Changing an antibody interface against ThiS

The surface that this antibody Fv covered on ThiS, a thiamine biosynthesis protein from Gammaproteobacteria, was a largely nonpolar patch of strands, together with neighbouring loops and the C-terminal tail. All structures and effects on binding were computed, and none was measured.

Target: MNIFLNGQKIDTKSQTLKDLLLEQSFDIKCIATAINSDFMPRKAYETKVLEENMHIEVVSPMQRG

Starting Fv: VH: QVQLVQSGAEVKKPGASVKVSCKAFGYAFLLYEIHWVRQAPGQGLEWVGWILPVFDQINYAQKFQGRVTMTRDTSISTAYMELSRLRSDDTAVYYCARIRRIGRRDLGGAYWGQGTMVTVSS VL: DIQMTQSPSSVSASVGDRVTIACRASQSISDYLNWYQQRPGKAPQLLIYAASTLQSGVPSRFSGSGSGTDFTLTINSLQPEDFATYYCQQNYTSSVTFGGGTKLEIK

Co-folded model of the target and the binder:
Amino acid sequence: MNIFLNGQKIDTKSQTLKDLLLEQSFDIKCIATAINSDFMPRKAYETKVLEENMHIEVVSPMQRG
Amino acid sequence: QVQLVQSGAEVKKPGASVKVSCKAFGYAFLLYEIHWVRQAPGQGLEWVGWILPVFDQINYAQKFQGRVTMTRDTSISTAYMELSRLRSDDTAVYYCARIRRIGRRDLGGAYWGQGTMVTVSS
Amino acid sequence: DIQMTQSPSSVSASVGDRVTIACRASQSISDYLNWYQQRPGKAPQLLIYAASTLQSGVPSRFSGSGSGTDFTLTINSLQPEDFATYYCQQNYTSSVTFGGGTKLEIK
């Protein structure tokens, strides 16, 4: 299944948002996420089903530059 | 679609404070920096600072450090900029702007509010 | 802070002309350069991001080029609505800076 993660096209076998975030080595406790411009609370990560061509944005509190 | 709507014009005396609001529509307010940029009459754009709402992470331009406070209310998707100890040279239009950048990747779609005129006069 | 120097500070041109506006950064900013258009009394609007990528809805007569320290905005075949002020802005560091602006006036 193809999705877009922070503007980059990714081919993934993950079925849920949580599985994708773990596959991509994100620290679930330290990030914030949106799908198709809708904020995704952390409690929804495990149940949010991925769909083809979703636009997923992940941000952390790290310094920008 | 993406829209930033700012509070109305303010007239203030020197020494007072002003608080400008910026309500966001049409995007994930929490994930994108809100920048504050001002423009004195006939002058160029001057960056004041930014806030990243989800983490309450803030960066102020050095010139404004100690006089500016940026806050947000996540329940109403609204950012605020407060400038204290106003002087006549703080007279400007104050803009909020959304920057759509994730990590180092600029995604375009920088949108600006309509601006808020703040006039500081005796 | 990274200084952004625009030139010229103003340009007089006619409808149909080609205009080039320069922007120079005091250190390398890779391609992290935006161009904005500001019409009198209006908020700035994004034209170009990442030095050369045209924002959706912007006419193809606008183009951007450059990387590192030297950047150019080009407007081909000027239209009446293009008479405005143009700003470059670096988005490389957490402390954002703008160029001084270039005012494009009708001749």
């Amino acid at each position: 299944m193809n999705i877009f993660l922070n503007g980059q096209k990714i081919d993934t076998k993950s079925q849920t948002l949580k599985d994708l975030l773990l596959e991509q080595s994100f620290d679930i406790k330290c990030i914030a996420t949106a799908i198709n411009s809708d904020f995704m609370p952390r409690k929804a990560y495990e149940t949010k089903v991925l769909e083809e061509n979703m636009h997923i944005e992940v941000v952390s509190p790290m310094q920008r530059g | 679609q993406v829209q930033l709507v700012q509070s109305g014009a303010e007239v203030k005396k020197p020494g007072a404070s002003v608080k400008v609001s910026c309500k966001a529509f049409g995007y994930a307010f929490l994930l994108y920096e809100i920048h504050w940029v001002r423009q004195a009459p006939g002058q160029g754009l001057e960056w004041v600072g930014w806030i990243l709402p989800v983490f309450d992470q803030i960066n102020y331009a050095q010139k404004f450090q100690g006089r500016v406070t940026m806050t947000r209310d996540t329940s109403i998707s609204t950012a605020y900029m407060e400038l204290s100890r106003l002087r006549s040279d703080d007279t400007a239009v104050y803009y909020c702007a959304r920057i759509r950048r994730i990590g180092r990747r600029d995604l375009g779609g920088a949108y600006w509010g309509q601006g808020t005129m703040v006039t500081v006069s005796s | 802070d990274i200084q952004m120097t625009q030139s010229p500070s103003s340009v007089s041109a006619s409808v149909g002309d080609r205009v080039t506006i320069a922007c120079r950064a005091s250190q390398s900013i890779s391609d992290y350069l935006n161009w904005y258009q500001q019409r009198p009394g209006k908020a700035p609007q994004l034209l170009i991001y990442a030095a050369s990528t045209l924002q959706s809805g912007v006419p193809s007569r606008f183009s951007g080029s450059g990387s590192g320290t030297d950047f150019t905005l080009t407007i081909n075949s000027l239209q009446p609505e293009d008479f405005a002020t143009y700003y470059c802005q670096q988005n490389y560091t957490s402390s954002v800076t703008f160029g001084g602006g270039t005012k494009l006036e009708i001749k």

Binder residues are marked HC (heavy chain) or LC (light chain), and unmarked residues belong to the target. Numbering is sequential along each chain, not by an antibody scheme.

At the start, HC L31 in CDR-H1 lay against T33, A34, F39, E57 and V59, while HC F55 in CDR-H2 covered I31 and V59 through P61. HC Y32 hydrogen-bonded to E57, and HC E33 formed a salt bridge with R64 in the tail. Each mutant was made from, and compared with, the best design so far, called the parent sequence.

HC F55I + HC Q57F was predicted to bind worse. It removed the aromatic ring beside V59 and replaced the glutamine resting on P61. Isoleucine may have covered that surface less well, but the mutant could not be placed reliably, so its contacts were unknown.

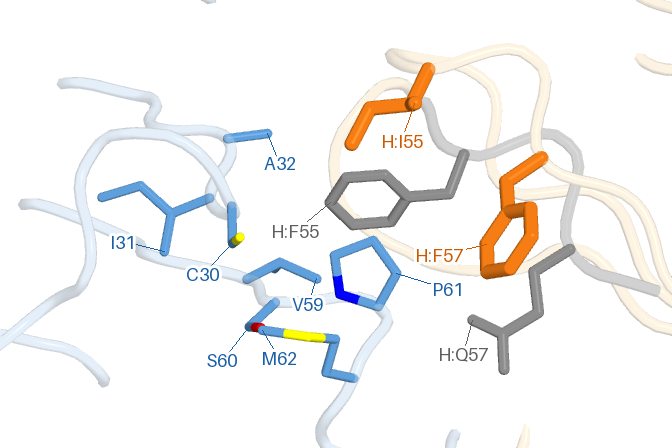
HC F55I + HC Q57F near I31, V59 and P61, with old side chains gray, new ones orange and target residues blue. Each close-up shows one of several predicted models, with close polar atoms joined by dashes; the text counts only contacts that most of the models share.

Predicted affinity was lower for HC L30W + HC H35Y. HC L30 had leaned on F39, and HC H35 had only grazed R64. Both replacements were bulkier, so crowding was plausible, although no trustworthy model of the complex emerged to show it.

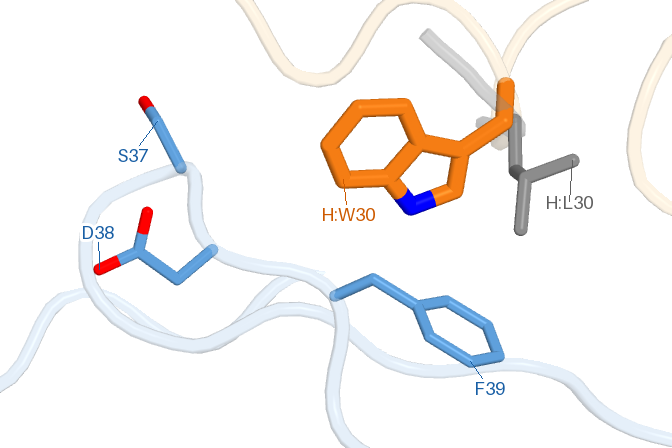
HC L30W beside target S37, D38 and F39.

HC W50Q + LC N91D + LC T93R was far superior by the score and became the parent sequence. HC Q50 gave up the tryptophan's contact with R64, while both CDR-L3 positions still only brushed that arginine. HC R101 no longer sat close to R64, so relief of repulsion between positive charges may have helped. No single change could be credited.

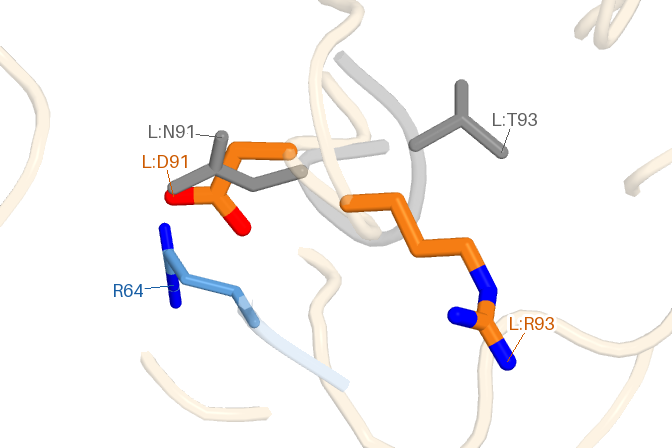
LC N91D + LC T93R near target R64, with the old binder laid onto the new pose.

With HC L30I + HC L52D + HC N59T, predicted affinity was much lower. HC L30 had met F39, HC L52 had skimmed V59, and HC N59 had no lasting contact. The new arrangement was uncertain, but a carboxylate beside nonpolar V59 could have been costly, since burying a charge strips it of water.

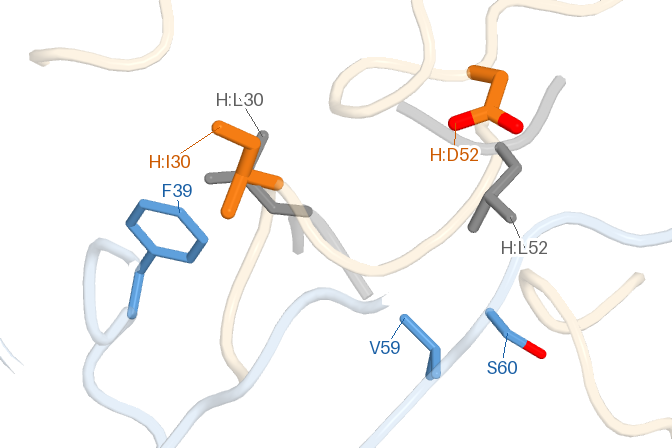
HC L30I + HC L52D with target F39, V59 and S60.

The mutant HC L30G + HC L31I + HC R105W was predicted to bind far worse. The leucines had covered F39 and the strand patch, and HC R105 had touched G7. Glycine removes a side chain and isoleucine branches nearer the backbone, which may have spoiled the fit of CDR-H1. No dependable placement was found.

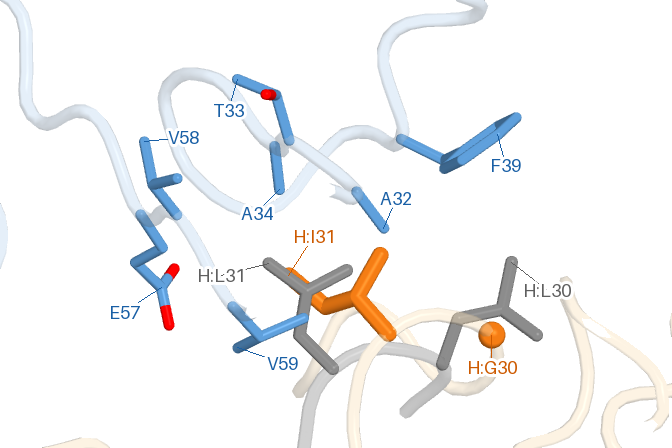
HC L30G + HC L31I against target A34, F39, E57 and V59.

HC A28T + HC F55V was far inferior by the score. HC A28 had sat against S37, and HC F55 had spanned I31, A32 and V59 through P61. Valine was probably too short to do the same, though the complex was too uncertain to confirm this.

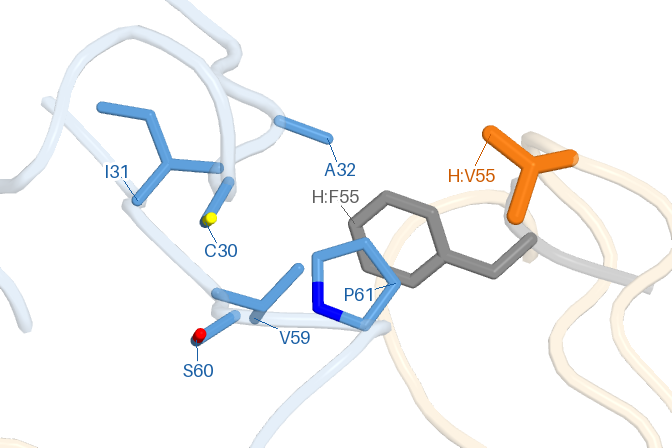
HC F55V near target I31, A32, V59 and P61.

HC L31S + HC L52I + HC Q57I gave much lower predicted affinity. A small polar serine replaced the leucine on the strand patch, plausibly sacrificing hydrophobic burial, while the other changes altered the neighbours of V59 and P61. The new contacts could not be established.

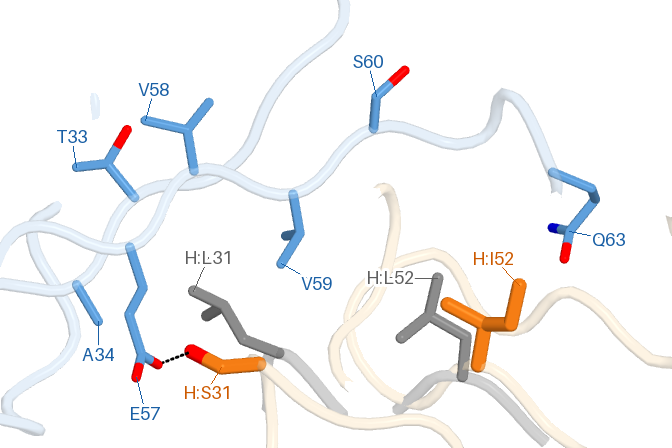
HC L31S + HC L52I with target T33, A34, E57 and V59.

HC L31M + HC G109L was predicted to bind far better, and both changes were carried forward. The flexible methionine kept A32, T33, A34, E57 and V59, exchanging F39 for V58. Elsewhere, HC E33 regained its salt bridge to R64, HC Q50 hydrogen-bonded to that arginine, and HC L52 settled onto V59, while HC I102 loosened from N6. HC position 109 had no persistent target contact before or after, so any contribution was presumably indirect, perhaps through the shape of CDR-H3.

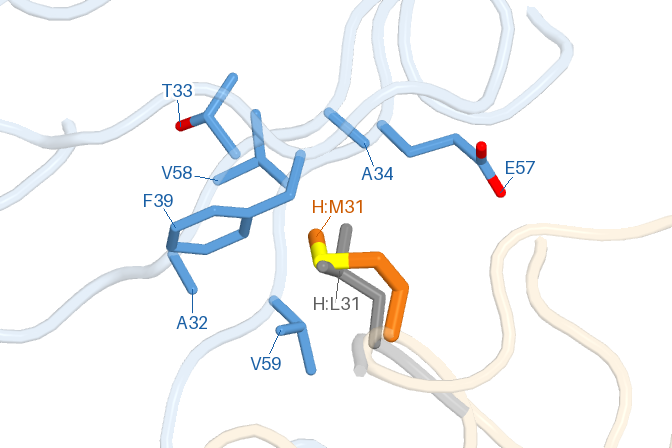
HC L31M over target A32 to A34 and E57 to V59.

HC H35Y + HC I102G + LC Y92D proved far inferior by the score. HC Y35 gained a hydrogen bond to R64 and LC D91 a salt bridge, but the HC E33 bridge disappeared. LC D92 lost the tyrosine's contact with G65, and HC position 102 remained marginal at N6. The new bonds apparently did not repay the disturbance around the tail.

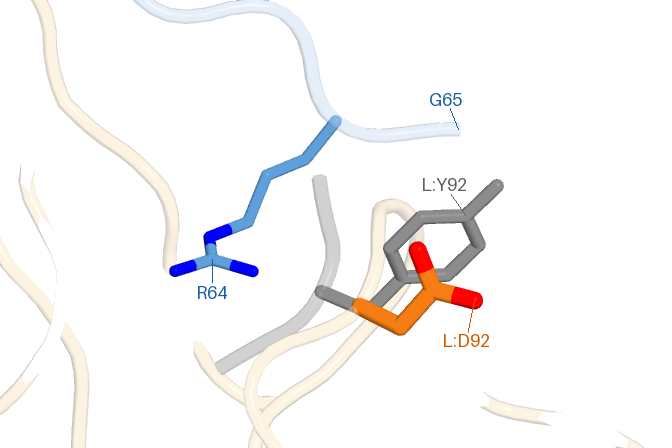
LC Y92D beside target R64 and G65.

Predicted affinity was far lower for HC R105E + LC S95T. Faint contacts with Q63 and R64, respectively, vanished. HC Q57 moved its hydrogen bond from the backbone of P61 to that of M62, HC R101 left V59, and HC G103 lost a hydrogen bond to N6. These wider shifts may have mattered more than the direct losses.

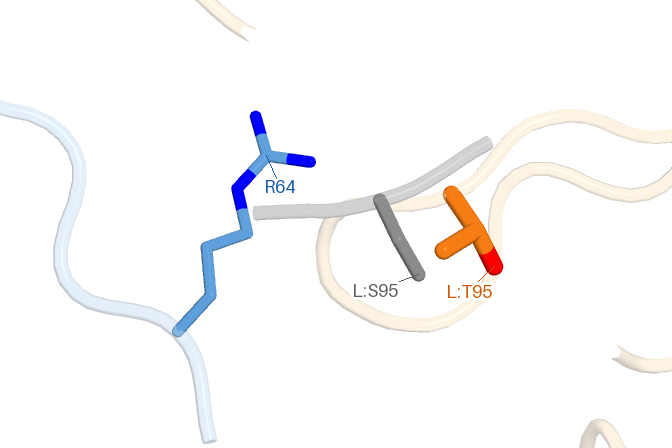
LC S95T near target R64.

The pair HC F55Y + HC R105H was predicted to bind much worse. The tyrosine hydrogen-bonded to the backbones of A32 and V59 but lost nonpolar contact with I31, A32 and V59. HC H105 stayed at the fringe of Q63, like the arginine. This suggested that a hydroxyl suited the site poorly even when it found partners.

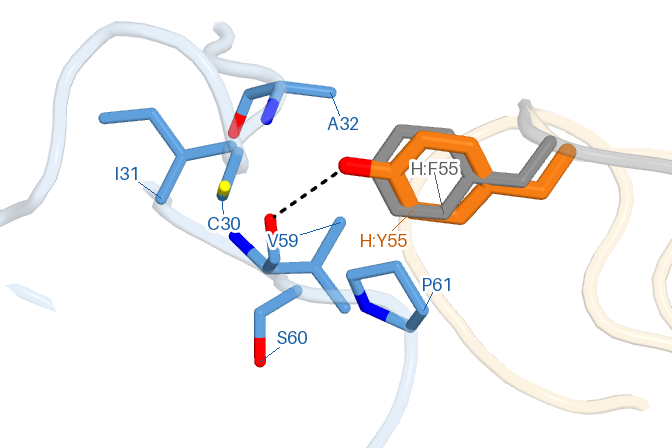
HC F55Y among target I31, A32, V59, S60 and P61.

By the score, HC A28Y + LC R93F was far inferior. HC Y28 reached beyond S37 to A34 and F39, but HC L30 and HC V54 both lost F39, as though displaced. LC F93 lacked the arginine's backbone hydrogen bonds with R64, and the HC Q50 bond to R64 also went. Either disruption could have contributed.

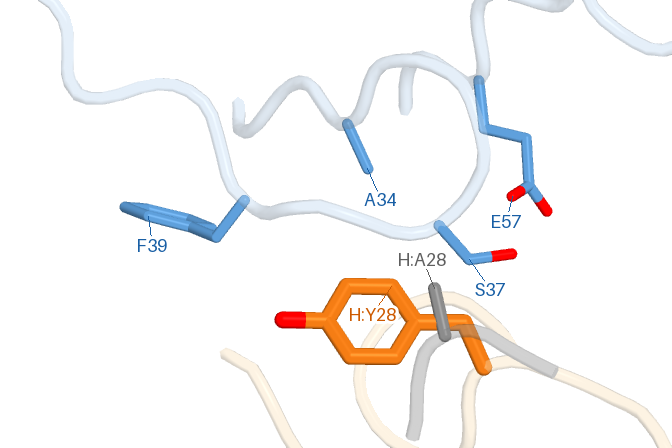
HC A28Y next to target A34, S37 and F39.

HC L52I + HC F55L + HC G103H had much lower predicted affinity. It altered both CDR-H2 residues lying on V59, along with the CDR-H3 glycine whose backbone bonded to N6. Without a credible model of the mutant complex, lost aromatic coverage and a distorted loop both remained possible causes.

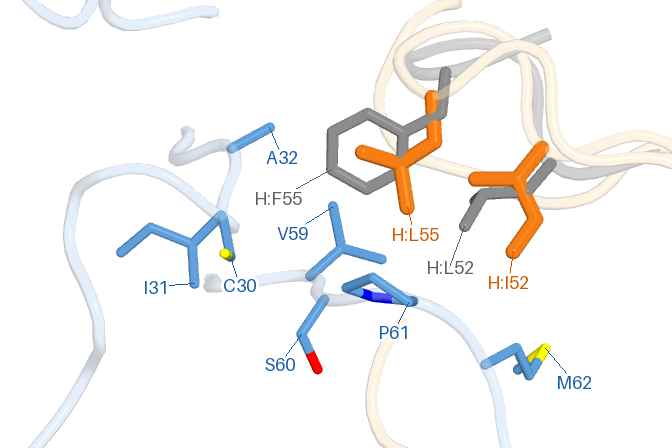
HC L52I + HC F55L near target I31, V59 and P61.

HC G103I + LC S95D was predicted to bind far worse. HC I103 lost the backbone hydrogen bonds to N6, and LC D95 lost the serine's slight contact with R64. HC R101 gained a bond to the N6 backbone but no longer nestled against N6 or V59. Glycine may have allowed a close approach that a branched side chain prevented.

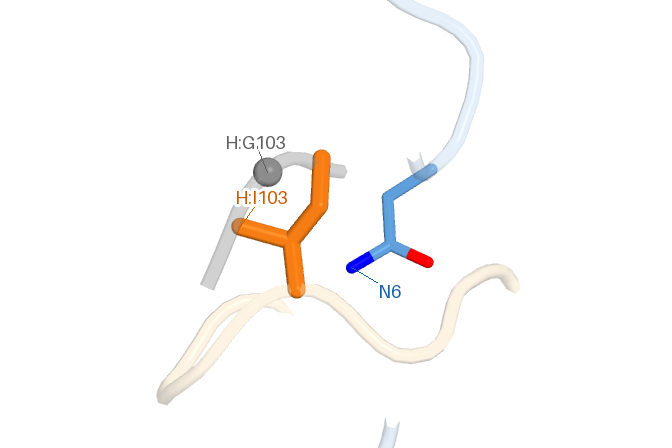
HC G103I at target N6, with the old binder laid onto the new pose.

Predicted affinity was essentially unchanged for HC M31L + HC Q50W, so the parent sequence stayed. Leucine held T33, A34, E57 and V59 without reaching A32 or V58, and tryptophan merely grazed R64 where glutamine had hydrogen-bonded. Tolerance of these reversions hinted that HC G109L and the LC changes had contributed to the earlier gains.

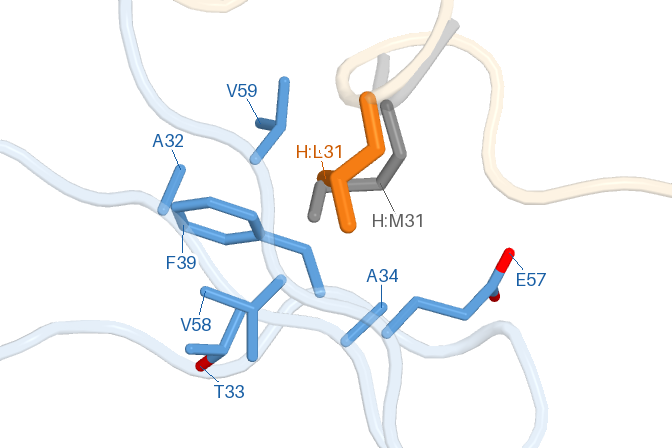
HC M31L over target T33, A34, E57 and V59.

HC A28S + HC M31L + LC S94G was about level by the score and was not kept. HC S28 traded contact with S37 for a hydrogen bond to E57, leucine again covered the middle of the patch, and LC position 94 remained peripheral to R64. Small gains and losses may have cancelled.

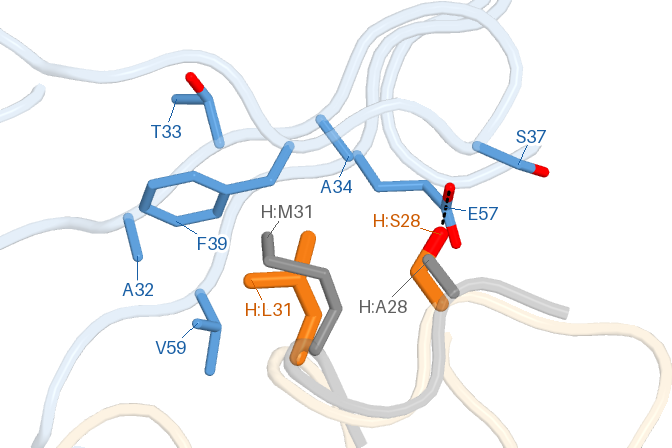
HC A28S + HC M31L with target A34, S37, E57 and V59.

Predicted affinity was higher for HC Q50W + HC R100I, which was adopted. Tryptophan lay against R64 in place of the glutamine's hydrogen bond, a pairing that suits an aromatic ring and a cation. HC position 100 had no stable target contact in parent or mutant. HC I102 gained Q8, while LC Y32 released the tail and HC D106 lost a backbone bond to Q63. Since HC Q50W had brought no gain alongside HC M31L, HC R100I may have helped indirectly.

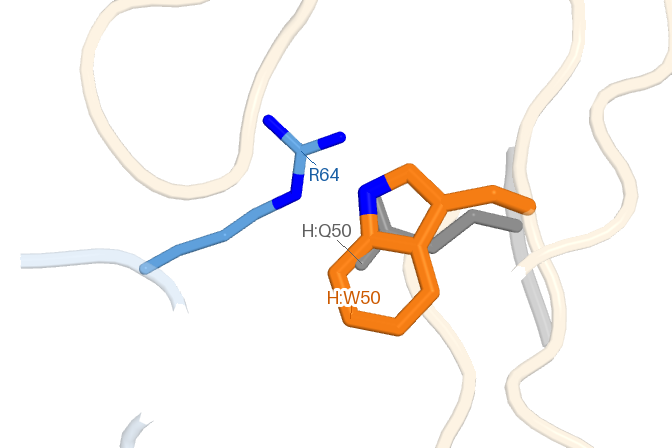
HC Q50W beside target R64.

That mutant was the best design overall, with a confidently modelled interface and far higher predicted affinity than the start. It carried HC L31M + HC R100I + HC G109L + LC N91D + LC T93R, with HC position 50 back at tryptophan.

Final Fv: VH: QVQLVQSGAEVKKPGASVKVSCKAFGYAFLMYEIHWVRQAPGQGLEWVGWILPVFDQINYAQKFQGRVTMTRDTSISTAYMELSRLRSDDTAVYYCARIIRIGRRDLGLAYWGQGTMVTVSS VL: DIQMTQSPSSVSASVGDRVTIACRASQSISDYLNWYQQRPGKAPQLLIYAASTLQSGVPSRFSGSGSGTDFTLTINSLQPEDFATYYCQQDYRSSVTFGGGTKLEIK

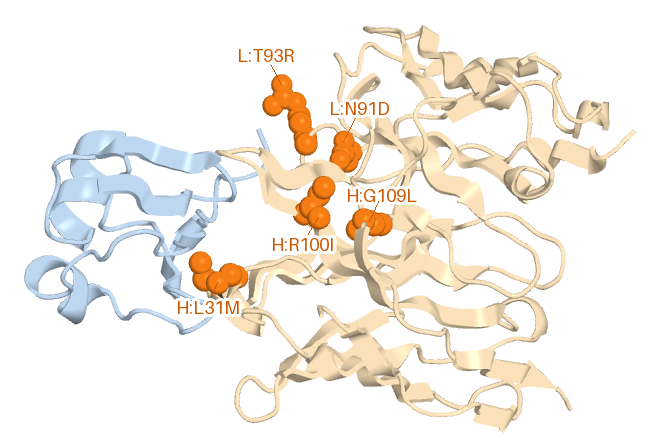
The final complex, with the target pale blue, the binder pale orange and side chains that differ from the start as orange spheres.

On the strand patch of ThiS, the predictions favored nonpolar coverage: methionine or leucine at HC 31, phenylalanine at HC 55, and leucines at HC 30 and HC 52 against F39 and V59. Around it, the preferred design kept a small residue at HC 28, HC Y32 bonded to E57, and HC G103 for backbone pairing with N6. R64 was held by acidic HC E33, aromatic HC W50 and backbone hydrogen bonds involving LC D91 and LC R93. Nonpolar residues at HC 100 and HC 109 accompanied gains without steady target contact.

Because changes always came in groups, individual preferences remained inferences. The predictions favored avoiding smaller or hydroxylated replacements for HC F55, short polar or beta-branched residues at HC 31 and HC 52, and added bulk at HC 28, HC 35 or HC 103, even where a new contact appeared.